Side-chain swaps in a minibinder against a stress-response A/B barrel protein

The target was a stress-response A/B barrel domain-containing protein from Ustilaginales.

Target sequence: MPVIHVVSFKYKESVSSQERLELYSQFGTFKTQCLYTDNQPYILGLKSSTENTSPENAGKGFHHIFITTFPSQDHVKYYLDKDPVHLAFVDKVKAALDDVFIYDFDV

Starting binder sequence: GRVRLSLEERRAVQYVAAYAGPKLLEAASGLRSPEPRAENVRRFLRMLRAPENARFYKGKEEVRESVIAMLERRLREAEQ

All structures and binding outcomes here were predicted by a computer model, and none was measured in an experiment.

The first candidate carried the binder swaps R11S, Y15R and A20L, and it greatly underperformed the starting sequence in silico. In the binder's first helix, R11 had rested on target P84, while Y15 lay against target L87 and A88 and hydrogen-bonded to target D91. A20 had only grazed target K92. The candidate could not be placed reliably, perhaps because serine was too short and a charged arginine suited the nonpolar patch poorly.

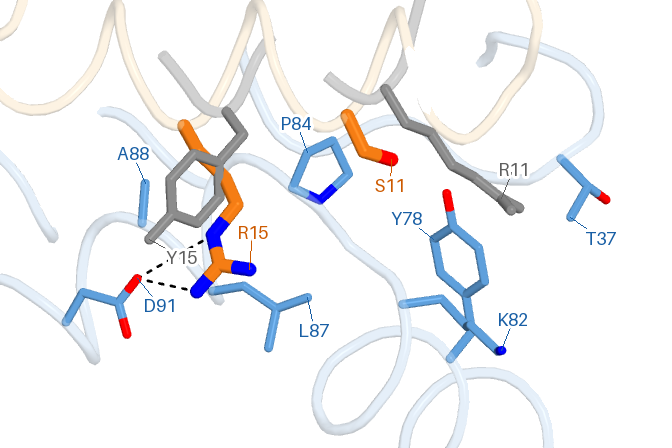
Binder swaps Y15R and R11S, with old side chains gray, new ones orange, and target residues including P84, L87, A88 and D91 blue. Dashes in these pictures mark polar contacts in a single prediction; some don't hold up in repeat predictions, and the text doesn't count them.

R11L, A18M, Y19H and E26Q together also fell far behind in silico. The binder's small A18 had fitted against target V85, and Y19 had spread across target A88, D91 and K92. No dependable complex emerged. Methionine may have crowded a tight spot, or histidine covered too little surface, but neither swap was tested alone.

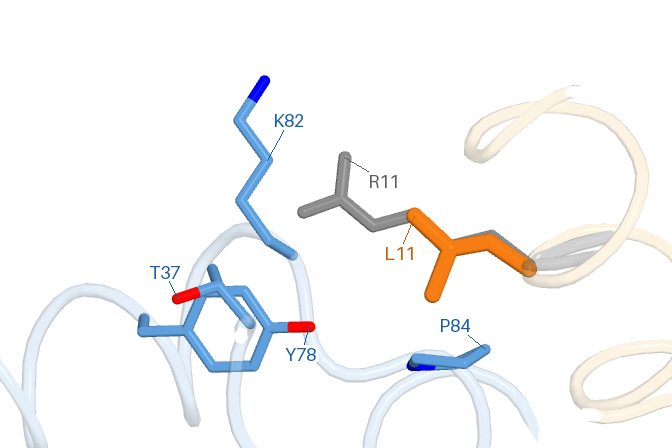
R11L, overlaid on the earlier pose, near target T37, Y78, K82 and P84.

With A20G, L25M, E26N and N40D, the next candidate outperformed the start in silico. In the second helix, M25 touched target Q33 and V85 just as leucine had, and the other new residues made no lasting contact. Binder Y19 even lost its backbone hydrogen bond to target K92, so the contacts did not explain the gain. All four swaps entered the parent sequence, the running best from which candidates were made.

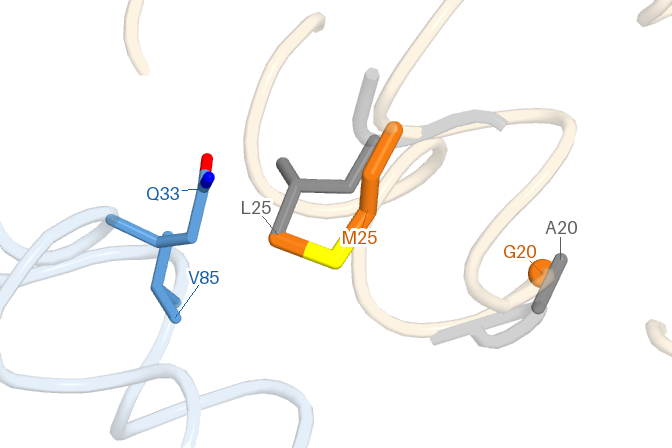
L25M and A20G, shown with target Q33 and V85.

Pairing R11Y with Y19R underperformed the parent sequence by a wide margin in silico. The swaps exchanged a flexible cation and an aromatic ring between two sites, one on target P84 and the other on target A88, D91 and K92. The binder's placement became uncertain, suggesting that these side chains were not interchangeable.

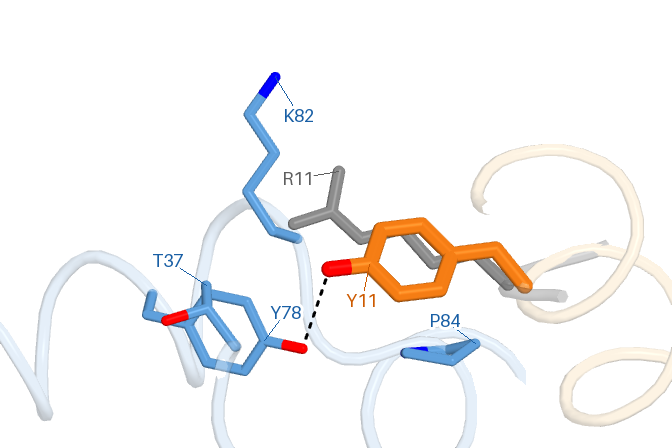
R11Y beside target T37, Y78, K82 and P84.

The candidate bearing R11Q, A18R and R32K fared much worse in silico and had no well-defined position on the target. In the second helix, R32 had leaned on target L35 and formed hydrogen bonds with target Q33 and N39. Lysine kept the charge but offered fewer hydrogen-bonding groups, while arginine may have been too bulky for A18's place against target V85.

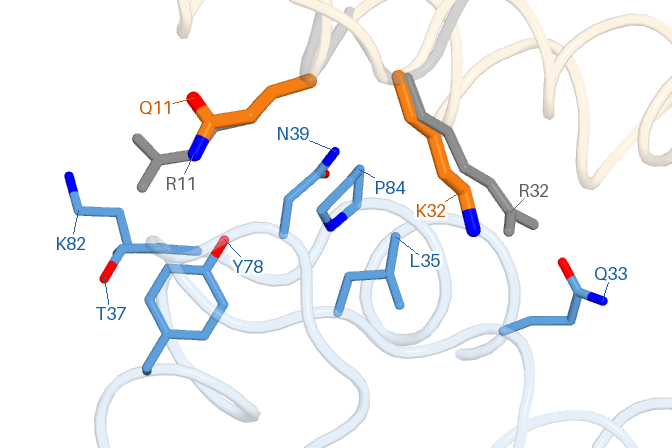
R11Q and R32K, superimposed on the parent's pose, with target Q33, L35, N39 and P84.

R11V with K60Y underperformed heavily in silico. K60, in a binder loop, had formed a salt bridge with target D91 that neutral tyrosine could not reproduce. Valine also had far less reach than the arginine lying on target P84. Without a trustworthy complex, either loss remained a plausible cause.

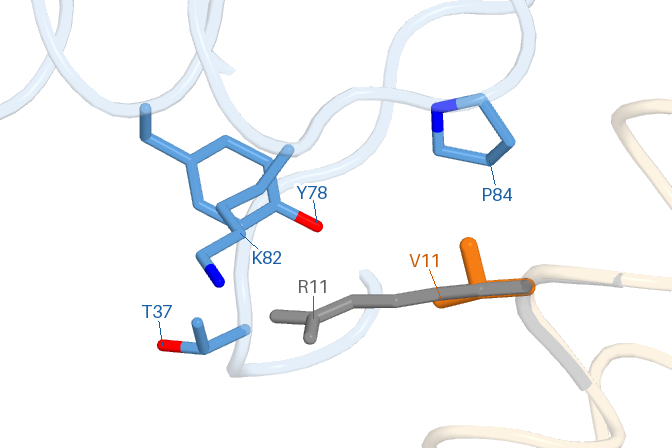
R11V, laid onto the parent's pose, near target T37, Y78, K82 and P84.

Next came Y15R and M25L, which left the design far below the parent sequence in silico. Its binding arrangement was unresolved. Leucine at binder position 25 had already sat against target Q33 and V85 in the starting design, so suspicion fell mainly on Y15R. Although arginine could in principle pair with target D91, it probably replaced the ring poorly against nonpolar target L87 and A88.

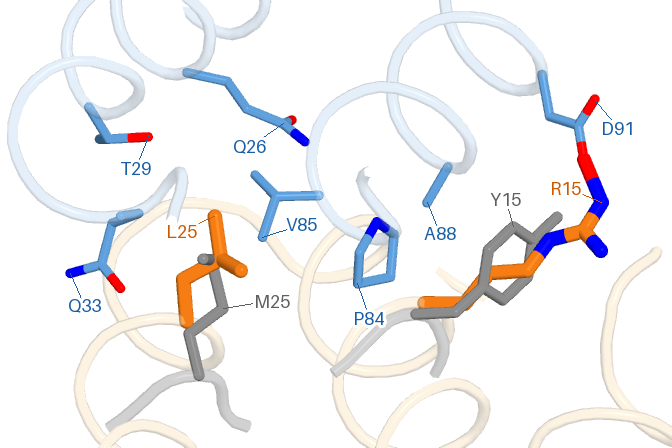
Y15R and M25L amid target residues including Q33, V85, A88 and D91.

A candidate combining R10I, Y15L and L24M outperformed the parent sequence in silico. Of the three, only L15 steadily touched the target, trading tyrosine's contacts with target L87 and D91 for P84 while keeping A88. Binder Q14 gained contact with target V85 and a hydrogen bond to the target Q33 backbone, and Y19 now hydrogen-bonded to target D91. In exchange, A18 left target V85, R32 lost its bond to target Q33, and K60 kept only its salt bridge. Leucine may have let the helix settle more favorably, though its effect was not isolated. All three swaps were carried forward.

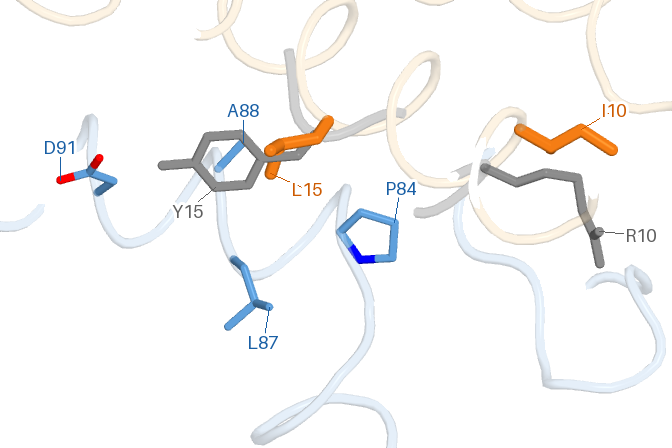
Y15L and R10I, shown with target P84, L87, A88 and D91.

A12E, V13I, Q14L and L15F produced a steep drop in silico. Binder positions 12 and 13 stayed off the interface. L14 retained target P84 but lost V85 and the bond to the target Q33 backbone, which a hydrocarbon side chain cannot make. F15 lay on target L87 and A88, as tyrosine once had. Several earlier contacts returned while Y19 lost its bond to target D91, suggesting a shift back toward the older arrangement.

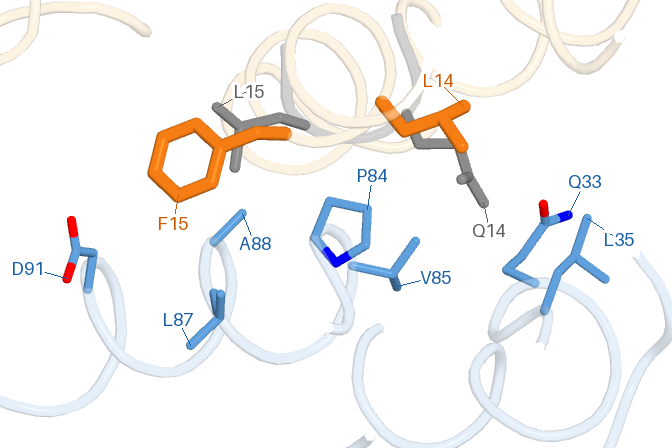
L15F and Q14L with target residues including Q33, P84, V85, L87 and A88.

The swaps R11K and N26R strongly underperformed in silico. K11 stayed on target P84 and added a hydrogen bond to target Y78, while R26 lost only asparagine's faint touch on target Q33. Binder A18 and M25 both gained contact with target V85. These contacts did not account for the decline, a reminder that extra contacts need not mean a better design.

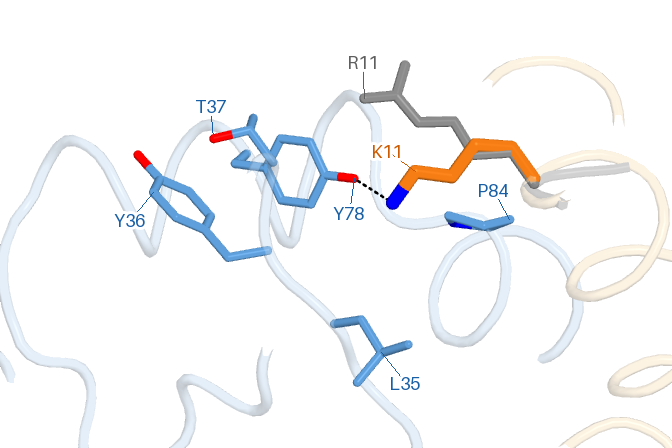
R11K beside target L35, Y36, T37, Y78 and P84.

With G21S and S29Y, the candidate trailed the parent sequence by a long way in silico and could not be positioned with confidence. The small S29 had hydrogen-bonded to target Q33, where tyrosine may not have fitted. G21, which brushed target Q26 and K92, lay in the turn between the first two helices, where glycine's flexibility may have mattered.

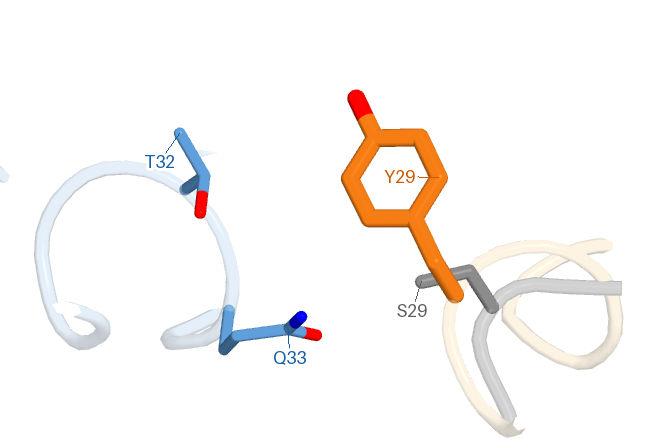
S29Y next to target T32 and Q33.

Introducing Q14N, L15A, Y19I and P22E led to severe underperformance in silico, with no credible complex. The first three swaps shortened side chains that had reached target Q33, P84, V85, A88 and D91, and isoleucine lacked tyrosine's hydroxyl. P22E put a charge where proline had nestled against target Q26 and T29. Any of these could have unsettled the interface.

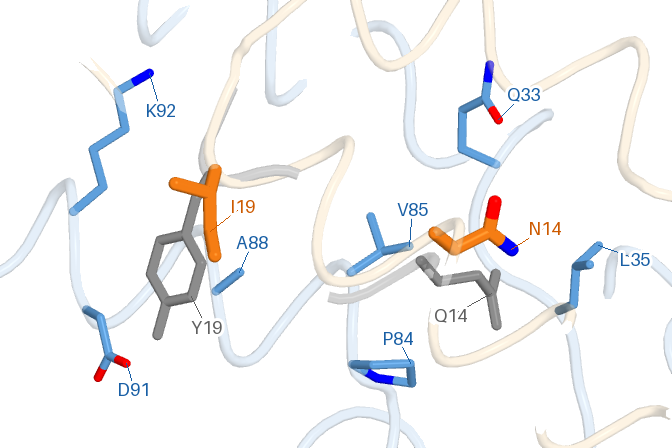
Q14N and Y19I with target residues including Q33, P84, A88 and D91.

Y19L, N26A, R32Q and K60E likewise did far worse in silico, leaving the binding mode unclear. Both of the binder's polar links to target D91 were affected: leucine could not supply Y19's hydrogen bond, and glutamate replaced K60's attraction with likely repulsion. Glutamine also shortened the side chain that had rested on target L35.

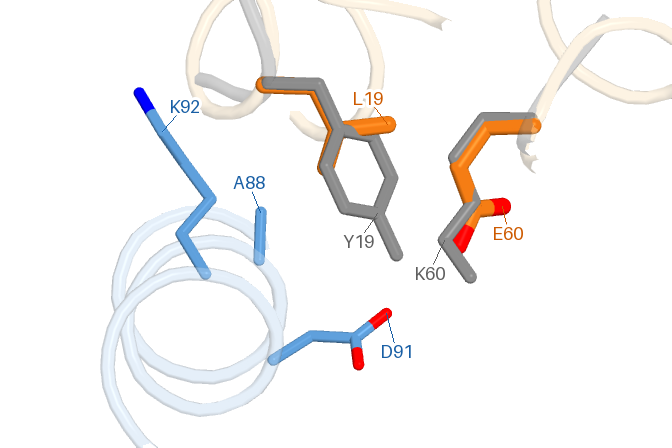
Y19L and K60E, overlaid on the parent's pose, near target A88, D91 and K92.

The candidate with R11L, P22D and R32K underperformed substantially in silico and found no reliable placement. It replaced the arginines lying on target P84 and L35, along with the proline against target Q26 and T29. As with P22E, an acid may have been a poor substitute for that compact ring, but the accompanying swaps left this unproven.

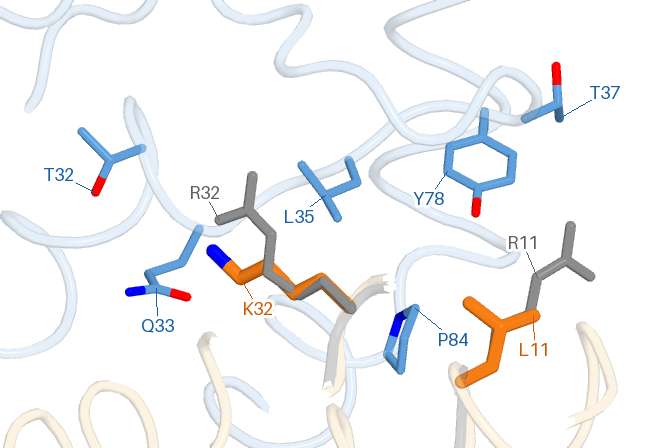
R32K and R11L, laid onto the parent's pose, with target T32, L35, Y78 and P84.

Combining Q14L, A18G and M25L put the design well behind the parent sequence in silico. G18 preserved the backbone hydrogen bond to target Q26, and L25 exchanged target Q26 for V85 while staying on Q33. L14 again lost the bond to the target Q33 backbone, and binder S29 lost its bond to the same residue. Losing both polar links was a plausible reason for the large decline.

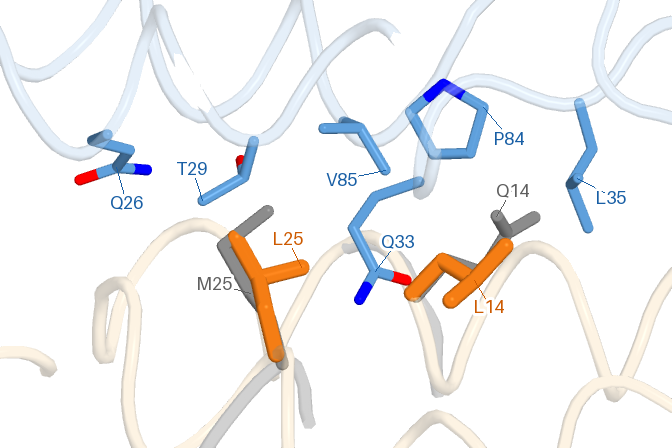
M25L and Q14L among target Q26, T29, Q33, L35, P84 and V85.

Y19R together with N26R underperformed sharply in silico, and no convincing complex formed. Binder N26 had scarcely met target Q33, whereas Y19 had covered target A88 and hydrogen-bonded to target D91 and K92. Arginine apparently could not stand in for the ring despite the nearby acid, although N26R had also appeared in an earlier large drop.

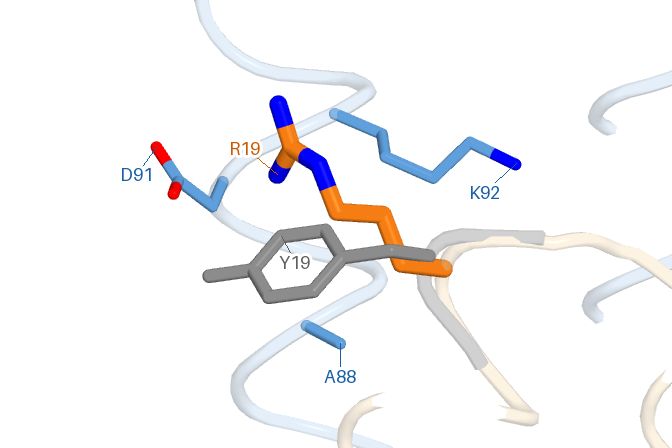
Y19R, superimposed on the parent's pose, beside target A88, D91 and K92.

A18I, N26H and R32M gave another much poorer candidate in silico, with an uncertain placement. Branched isoleucine may have obstructed the close approach behind A18's backbone bond to target Q26. Methionine could plausibly lie on target L35, but could not replace R32's hydrogen bond to the target T32 backbone.

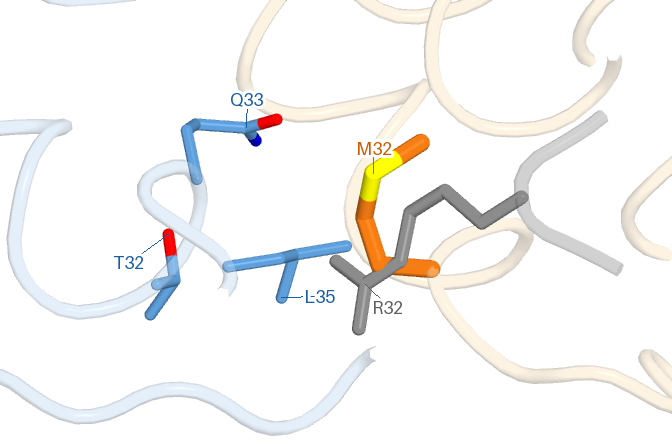
R32M near target T32, Q33 and L35.

The pair G20A and P34G outperformed the parent sequence in silico, and both swaps were kept. The restored A20 only skimmed target K92, and G34, in a loop, made no steady contact. Elsewhere, binder L7 came to rest on target N39. Alanine may have steadied the first helix, or glycine may have let the loop relax, but the two effects were not separated.

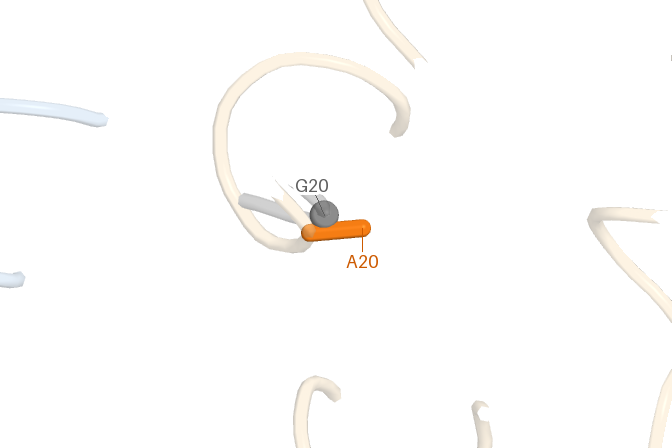
G20A in the binder, with no target residue near enough to draw.

This last candidate was the best overall and far outperformed the starting sequence in silico. It carried R10I, Y15L, L24M, L25M, E26N, P34G and N40D.

Final binder sequence: GRVRLSLEEIRAVQLVAAYAGPKMMNAASGLRSGEPRAEDVRRFLRMLRAPENARFYKGKEEVRESVIAMLERRLREAEQ

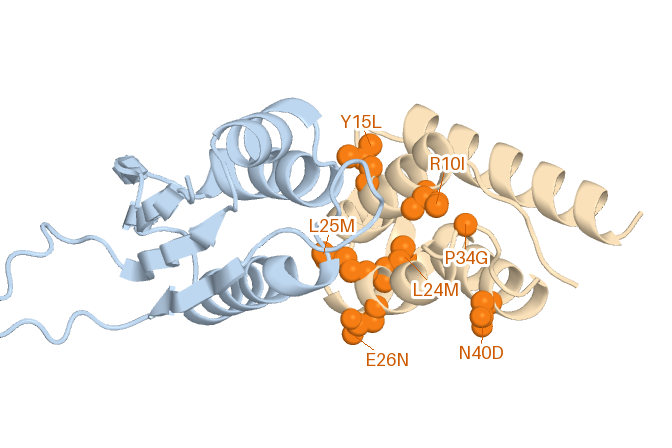
The whole final complex, with the target pale blue, the binder pale orange, and side chains that differ from the start as orange spheres.

The predictions favored a binder that covered the target's nonpolar P84, V85 and A88 and surrounded them with polar links. On the first helix, that meant leucine at 15, glutamine at 14 to reach the target Q33 backbone, a small alanine at 18 beside target Q26, and tyrosine at 19 to cover target A88 and bond to D91. Arginine at 11 lay on target L35 and P84 in the final complex, hydrogen-bonding to target N39, Y78 and the Y36 backbone, while binder L7 added contact with target N39.

On the second helix, the favored residues were P22 and M25 against target Q26, a small polar S29 for target Q33, and R32 for target T32, L35 and N39. A positive K60 complemented target D91.

The predictions disfavored candidates with arginine at binder positions 15 or 19, bulk at 18 or 29, acids at 22 or 60, or any of the replacements tried for R11, Q14, Y19 and R32, even lysine for arginine. Because every swap came with others, these preferences remained inferences from combinations.